How does an antibody grip a helical surface crowded with charged side chains, with small polar and oily residues scattered among them? Burying a charge costs it its water, so shape and chemistry have to agree.

The target is a GntR family transcriptional regulator from Bacillaceae: MVENNKMSAFEVTYEKIRDMIFNGELSNGQKITETKLAEQLGVSRTPIREAIKRLEQEKLIAENRVANPTDRDYQNIFEMRILIEKYAIVKAVQFFTDSDVEEMERLVEIGYSGTKEETMEANKAFHERIVAATKNDVMIDYFNQMQSIIYLFRKTVLHYKRPGLIDEHKAIVDAIKDRDASRAERLIEEHLQADLDFALYYLRK

The starting design is an antibody Fv: VH: QVQLVQSGAEVKKPGASVKVSCKASGYISKFFPVHWVRQAPGQGLEWMGRIYLSDGDTKYAPRLQDRVTMTRDTSTSTVYMELSSLRSEDTAVYYCASRAYSLKYWGQGTTVTVSS VL: DVVMTQSPLSLPVTLGQPASISCKSSQSLVHDYGSSFLNWFQQRPGQSPRRLIYQVSKRDPGVPDRFSGSGSGTDFTLKISRVEAEDVGVYYCLQAVEGIILFGQGTRLEIK

Co-folded model of the target and the binder:
Amino acid sequence: MVENNKMSAFEVTYEKIRDMIFNGELSNGQKITETKLAEQLGVSRTPIREAIKRLEQEKLIAENRVANPTDRDYQNIFEMRILIEKYAIVKAVQFFTDSDVEEMERLVEIGYSGTKEETMEANKAFHERIVAATKNDVMIDYFNQMQSIIYLFRKTVLHYKRPGLIDEHKAIVDAIKDRDASRAERLIEEHLQADLDFALYYLRK
Amino acid sequence: QVQLVQSGAEVKKPGASVKVSCKASGYISKFFPVHWVRQAPGQGLEWMGRIYLSDGDTKYAPRLQDRVTMTRDTSTSTVYMELSSLRSEDTAVYYCASRAYSLKYWGQGTTVTVSS
Amino acid sequence: DVVMTQSPLSLPVTLGQPASISCKSSQSLVHDYGSSFLNWFQQRPGQSPRRLIYQVSKRDPGVPDRFSGSGSGTDFTLKISRVEAEDVGVYYCLQAVEGIILFGQGTRLEIK
């Protein structure tokens, strides 16, 4: 195999800036200055500008600032999540194989036992797999587009660790194992509402 | 179903290093940490650390972090644990184990004997 | 910081009688992202550990129903309703928190 050496300064720069946003080195609402980032990362302004353009397309940057979603933005996103995930979990109850359930159980175990970073990634994957049960590429694509903003919010609230969050995931997996669509649907709605309530409490501080 | 197969027994002198391998086969997901656990003769189980096969991320037990290094080779689905500056107290059976943090799957164990 | 303590460390049992093993954590793990899961392992002489119980009370496939797990918070129990000769070995509890695995010291079960 011929090694491809086309890894661009853009791709390296994009990943560094994205990671700075997600780990909080660039805080919500912080002004993005091309010159300052170029200095900080030791690269020219061209890969910085291209990285910012991609981050704007992903909604992580708007108007030269790190995204700072309002209470209303978060409420709107969760309203859509509830609609999508309630529909999707009925499909998960119907179509998940034993292997799919095993993967969900693995994500729950990491949620209980992992580092903060591991639990955040497992939580993201948990919801992604539920939505993937729809096999509806349009729905999955729209859900994934929302995930950048949702992920930013989760990193913000992760430090405060909402009590019982993973117990709720466990209960959802148990309902899927039992093929109980009504219970699964109620549990995912209650779970998402609890996440929203926790995030709004934190955002209002 | 996952199976973990380890390299064979090692005899080492104090001050040397040992590198034990663990090959995973079967369904391997992104969230597949491989843990290393050792057991000295007649003693309990001691967690040494873990590595993710997917990206090589590691976390080591604080007691061992200065001497242990874990690596992986994604093309062969194999992880490695290297313990340096061996002492007689490091004589133990070394296990790899996996499935998140609940350790559903265990290797057969690798006996490492450190003697002068 | 968190220590898992098993009792008893040595458990001689008459064949056919019940056995009970306690596992206690020095610190409650309930208030983070939820409680940490507790698992139970059996290690027969000369063998790798084998998981018996996961998520406090769920048996792995092939584990006899005479094994049961219970507990919450800091206190967990493994029970064997009728000990058989094949149950001889060392039993370990395990919890994990913040990416670190914590084992109990082990309980050696022997037939009197």

Numbering runs sequentially along each chain. Nothing here is assayed; structures and binding effects are all model predictions.

Q: What is the verdict on light-chain A96G with V97I: tighter, looser or the same binding?

A: Tighter, as predicted, and both swaps enter the working design. Gly96 keeps alanine's backbone hydrogen bond to target Ser113, which Ile97, like valine, only grazes. Heavy-chain Arg99 escapes the like charge of target Arg106, while light-chain Glu98 loses its salt bridge to target Lys161. Neither swap can be credited alone.

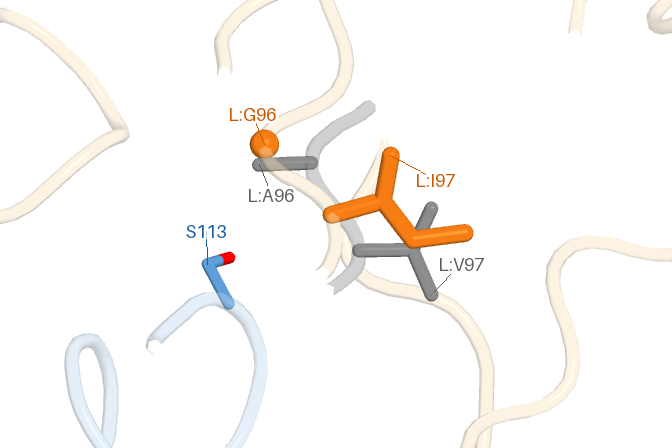
Light-chain A96G and V97I near target Ser113, with old side chains gray, new ones orange and target residues blue. In every panel, a dashed line is a polar contact in that particular model; the text follows the consensus of the predictions, so the two can differ.

Q: Rank heavy-chain A100L against the working design: which binds more strongly?

A: The working design, by a wide computed margin. Ala100, in CDR-H3, nestles against target Glu109 and Ile110, and the mutant cannot be reliably placed. Leucine probably lacks room.

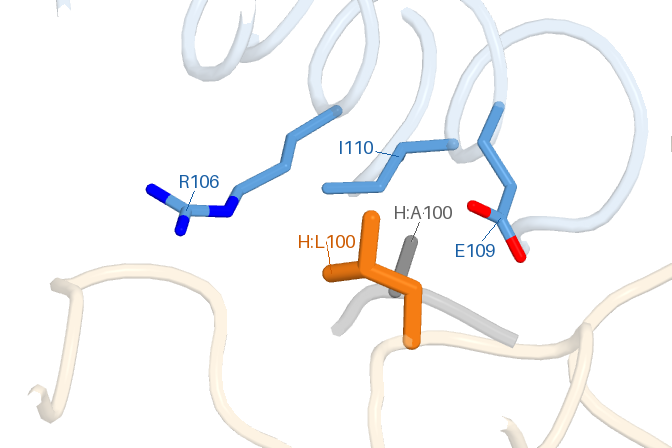
Heavy-chain A100L near target Arg106, Glu109 and Ile110.

Q: Is heavy-chain F31V with R50Y and R99S better, worse or the same?

A: Far worse in the prediction, with no dependable structure. Phe31 covers target Leu107, Ile110, Glu121 and Ala125; Arg50 pairs with target Glu118, and Arg99 with Glu105 and Glu109. The swaps shrink an oily contact and remove both charges, so blame is unassigned.

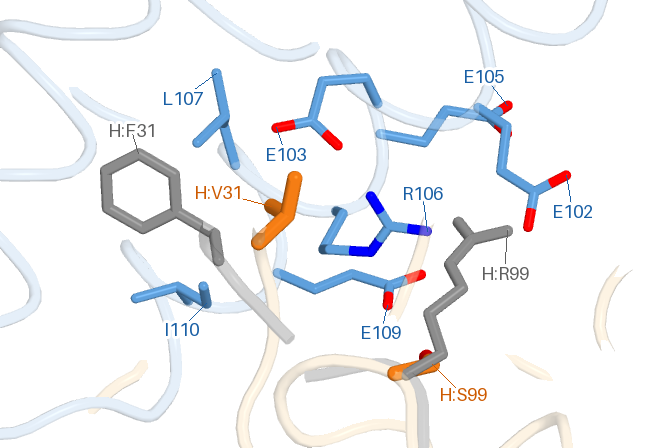
Heavy-chain F31V and R99S laid onto the earlier pose, near target Glu105, Leu107, Glu109 and Ile110.

Q: Does light-chain H31F tighten binding, loosen it or leave it alone?

A: Predicted binding is about the same, and histidine stays. Phenylalanine cannot make its hydrogen bond to target Tyr112's backbone and merely brushes Lys161. New contacts from heavy-chain Tyr27 to target Glu103 and Arg106 may compensate.

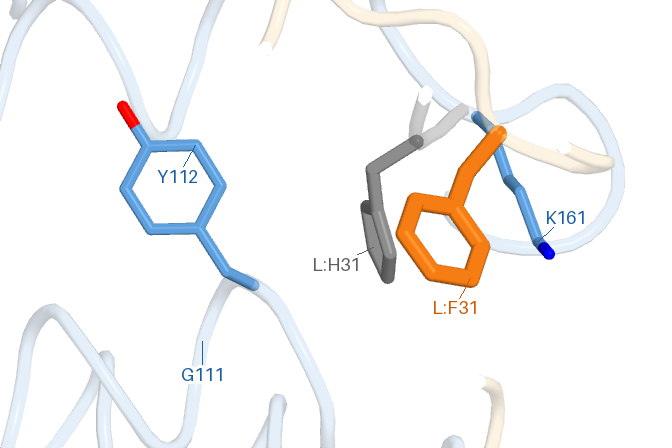
Light-chain H31F near target Tyr112 and Lys161.

Q: Which binds more strongly, the working design or heavy-chain Y27F and Y101G with light-chain G99Y?

A: The model greatly prefers the working design and leaves the mutant's position uncertain. Heavy-chain Tyr27 is peripheral, but Tyr101 covers target Ser113 and Gly114 and hydrogen-bonds to Glu118, which glycine cannot reproduce. Light-chain Gly99 bonds backbone to backbone with target Ser113, where a ring may not fit.

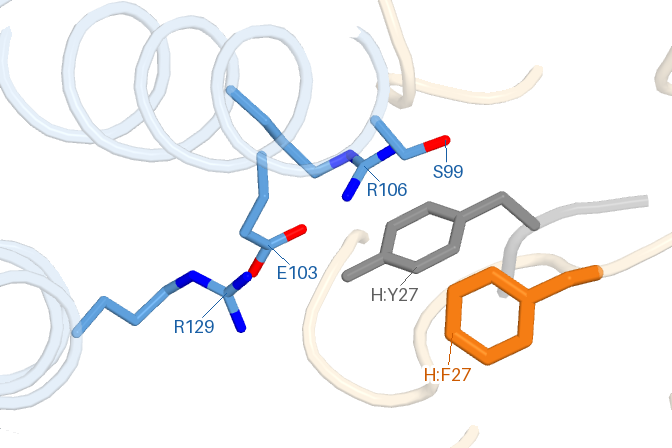
Heavy-chain Y27F laid onto the earlier pose, near target Glu103 and Arg106.

Q: Is the light-chain G34L, Y54L and G96P mutant better, worse or the same?

A: Much worse, by computation, and not convincingly docked. Gly34 skims target Tyr112, Gly164 and Asp167, and framework Tyr54 skims Glu109. Gly96 hydrogen-bonds to target Ser113 through its backbone, which proline could distort, though the cause is not isolated.

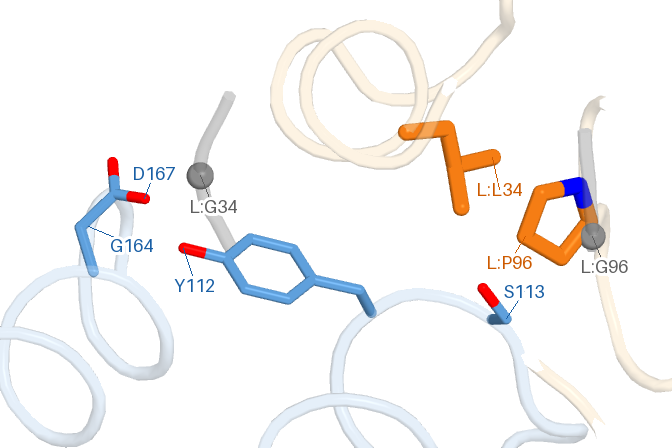
Light-chain G34L and G96P laid onto the earlier pose, near target Tyr112, Ser113 and Asp167.

Q: And the verdict on heavy-chain R99G?

A: Far looser, the model says, with no reliable placement. Arg99 lies along target Glu102 and Arg106 and forms salt bridges with Glu105 and Glu109. This lone swap suggests that the acidic patch needs a long, positive partner, although glycine may also slacken the loop.

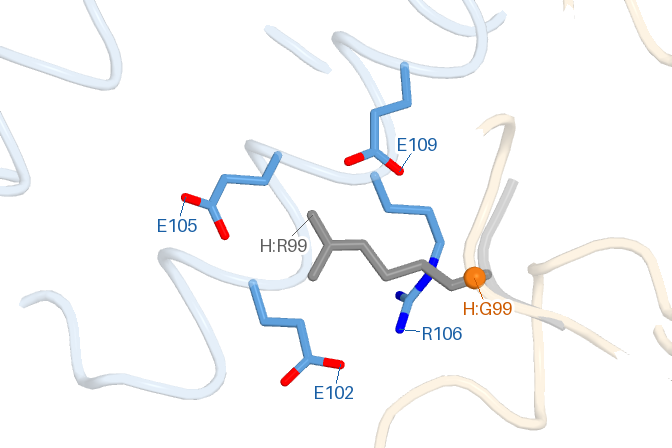
Heavy-chain R99G laid onto the earlier pose, near target Glu102, Glu105 and Glu109.

Q: How does light-chain K58D rank against the working design?

A: The mutant is predicted to be stronger and becomes the working design. Lys58, in CDR-L2, pairs with target Asp174 but sits near the positive Lys170. Aspartate gives up that pairing and turns the repulsion into a salt bridge with Lys170, apparently a worthwhile trade.

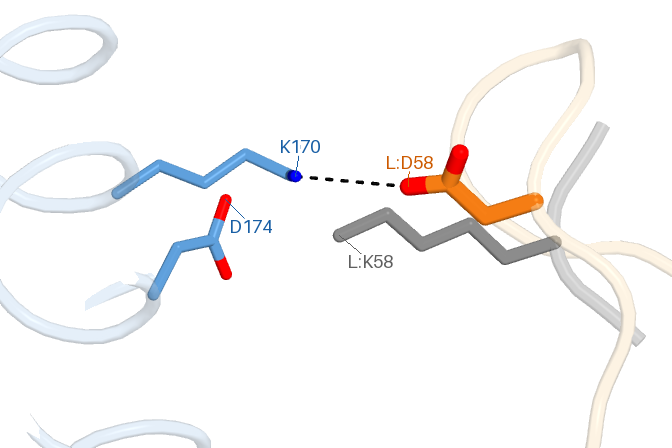
Light-chain K58D near target Lys170 and Asp174.

Q: Is heavy-chain R99G with light-chain V30E and S35N better, worse or the same?

A: Far worse as modelled, with the complex unresolved. Light-chain Val30 has no lasting contact, while Ser35 hydrogen-bonds to target Asp167. Losing heavy-chain Arg99, now also paired with target Glu102, could explain the result by itself.

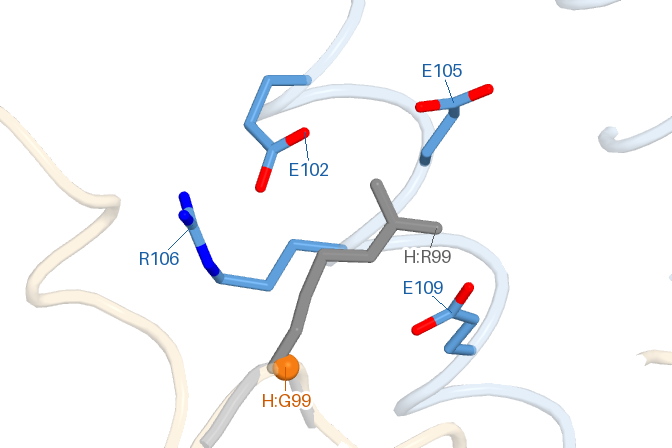
Heavy-chain R99G laid onto the earlier pose, near target Glu102, Glu105 and Glu109.

Q: Tighter, looser or the same for heavy-chain A100N and Y101A with light-chain Y33W?

A: Predicted binding is much looser, and the docking is unreliable. The swaps enlarge the snug heavy-chain Ala100 and strip Tyr101's ring from target Ser113, Gly114 and Glu118. They also add bulk at light-chain Tyr33, whose backbone bonds to target Gly164, Leu165 and Ile166. Any of these could matter.

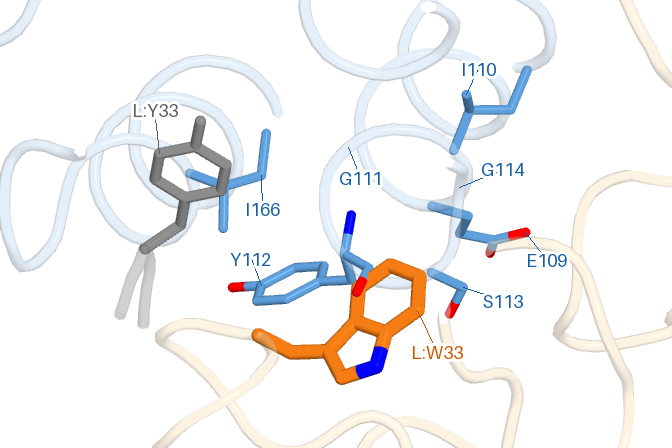
Light-chain Y33W laid onto the earlier pose, near target Tyr112 and Ile166.

Q: Which is stronger, heavy-chain R99G alone or the present working design?

A: The working design is computed to be far stronger. The mutant again lacks a credible arrangement, presumably because glycine offers nothing to target Glu102, Glu105 and Glu109.

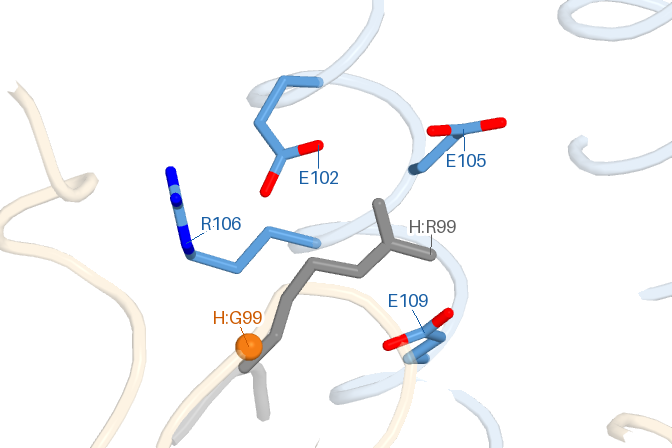
Heavy-chain R99G laid onto the earlier pose, near target Glu102, Glu105, Arg106 and Glu109.

Q: Is light-chain H31N better, worse or the same?

A: About the same in the model, so it is not adopted. Histidine now only grazes target Tyr112, whereas asparagine hydrogen-bonds to its backbone. Light-chain Asp32 gains a salt bridge to target Lys116, but heavy-chain Arg50 and Lys104 lose theirs to target Glu118 and Glu102, perhaps cancelling the gains.

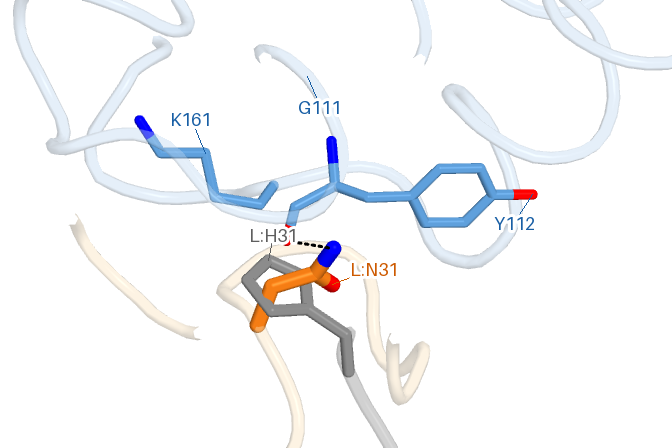
Light-chain H31N near target Gly111, Tyr112 and Lys161.

Q: What is the verdict on heavy-chain P33L and Y52M with light-chain H31N?

A: Tighter, by prediction, and all three join the working design. Heavy-chain Leu33 reaches target Ile110, an oily contact proline lacks, while Met52 forfeits tyrosine's hydrogen bond to target Glu118. Light-chain Asn31 again bonds to target Tyr112's backbone. Since H31N alone changes little, the heavy-chain swaps probably contribute, but their shares are unknown.

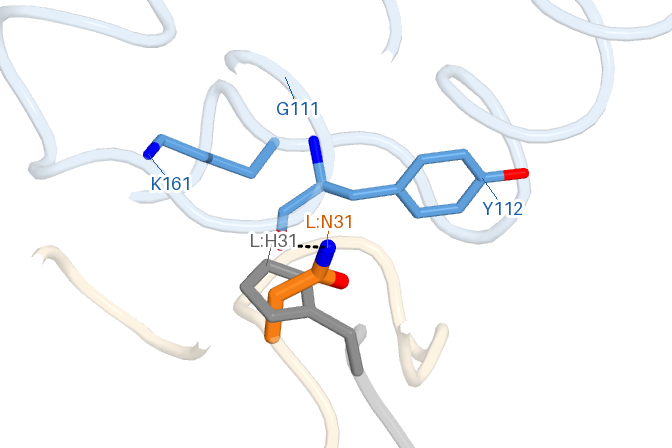
Light-chain H31N near target Gly111, Tyr112 and Lys161.

Q: Rank heavy-chain F31A with Y101T against the working design: which is stronger?

A: The working design has the stronger predicted binding. Ala31 makes a backbone hydrogen bond to target Arg106 but abandons the Leu107, Ile110 and Ala125 surface. Thr101 bonds to target Ser113 yet loses Gly114 and Glu118. The new bonds seem not to repay the loss of both rings.

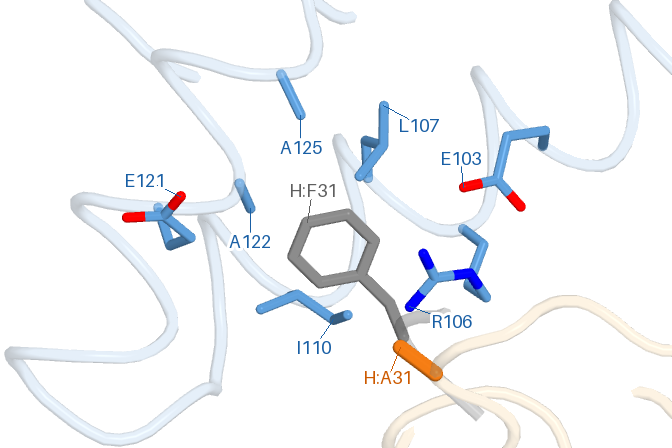
Heavy-chain F31A near target Arg106, Leu107, Ile110 and Ala125.

Q: Is heavy-chain R50Y with light-chain G99W better, worse or the same?

A: Far worse computationally, with no trustworthy complex. Tyrosine cannot keep heavy-chain Arg50's salt bridge to target Glu118, and tryptophan may crowd light-chain Gly99's close backbone approach to target Ser113. Either could be responsible.

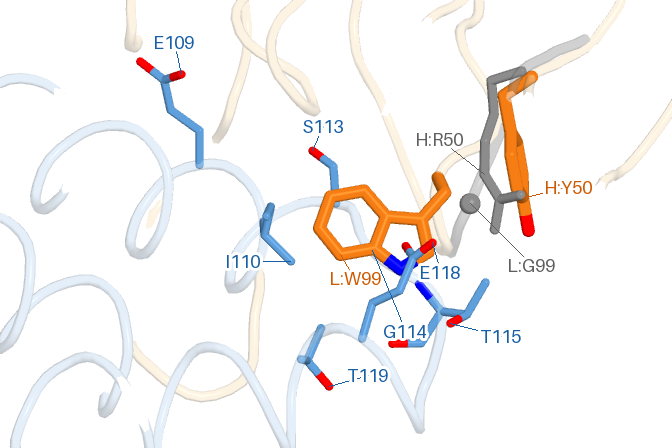
Light-chain G99W and heavy-chain R50Y laid onto the earlier pose, near target Ser113 and Glu118.

Q: Do heavy-chain S29T and R99N with light-chain G96V bind tighter, looser or the same?

A: Much looser, the model predicts, and it cannot settle their placement. Branched side chains replace heavy-chain Ser29, bonded to target Glu103, and light-chain Gly96, bonded to Ser113. The likeliest cause is that neutral asparagine cannot form heavy-chain Arg99's salt bridges.

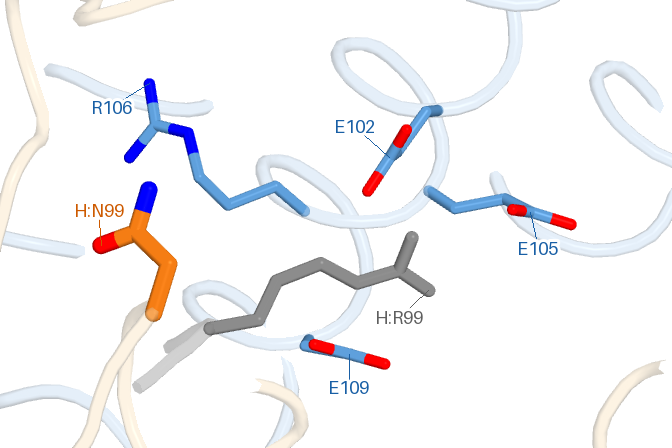
Heavy-chain R99N near target Glu102, Glu105 and Glu109.

Q: Which binds more strongly, the working design or heavy-chain S29D and L33Y with light-chain I97L?

A: The working design, as computed. Heavy-chain Asp29 gains a salt bridge to target Arg106, but faces Glu103 with a like charge where serine makes a hydrogen bond, a plausible cost. Heavy-chain Tyr33 keeps target Ile110 and adds a bond to Glu118. Light-chain Leu97, like isoleucine, hardly meets target Ser113.

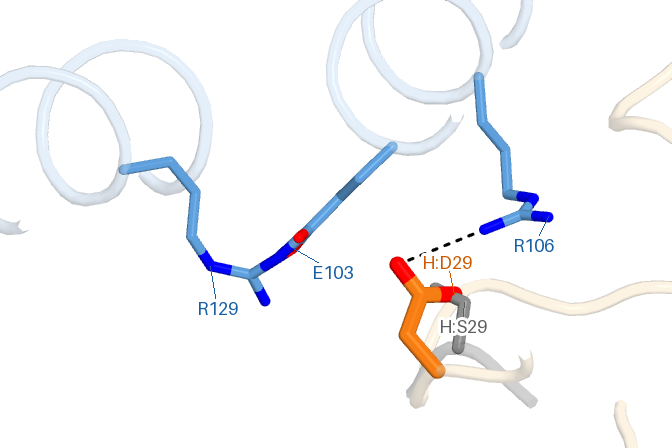
Heavy-chain S29D near target Glu103, Arg106 and Arg129.

The best design carries heavy-chain P33L and Y52M with light-chain H31N, K58D, A96G and V97I. It is predicted to bind far better than the start, through a confidently modelled interface.

Its sequence is: VH: QVQLVQSGAEVKKPGASVKVSCKASGYISKFFLVHWVRQAPGQGLEWMGRIMLSDGDTKYAPRLQDRVTMTRDTSTSTVYMELSSLRSEDTAVYYCASRAYSLKYWGQGTTVTVSS VL: DVVMTQSPLSLPVTLGQPASISCKSSQSLVNDYGSSFLNWFQQRPGQSPRRLIYQVSDRDPGVPDRFSGSGSGTDFTLKISRVEAEDVGVYYCLQGIEGIILFGQGTRLEIK

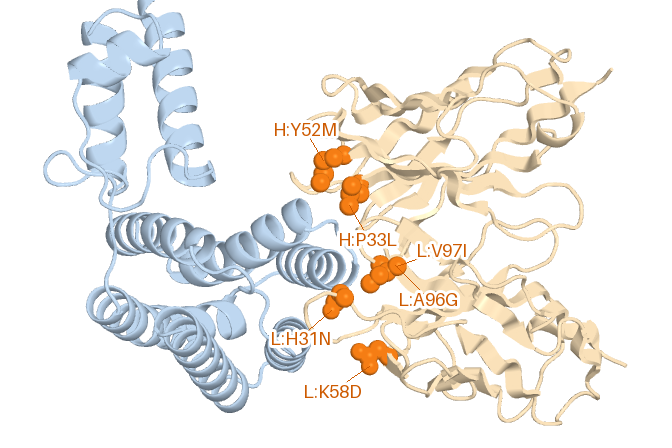
The final complex, target pale blue and binder pale orange, with side chains that differ from the start as orange spheres.

For this target, the predictions favor heavy-chain Arg99 against the acidic Glu102, Glu105 and Glu109, a small heavy-chain Ala100 beside Ile110, and an acid at light-chain position 58 facing Lys170. Less directly, from combined swaps, they favor rings at heavy-chain Phe31 and Tyr101, heavy-chain Leu33 on target Ile110, heavy-chain Arg50 opposite target Glu118, and light-chain glycines at 96 and 99 against target Ser113. Light-chain position 31 looks tolerant. They disfavor removing heavy-chain Arg99 or enlarging Ala100 and, more tentatively, crowding target Ser113 or placing an acid beside its Glu103.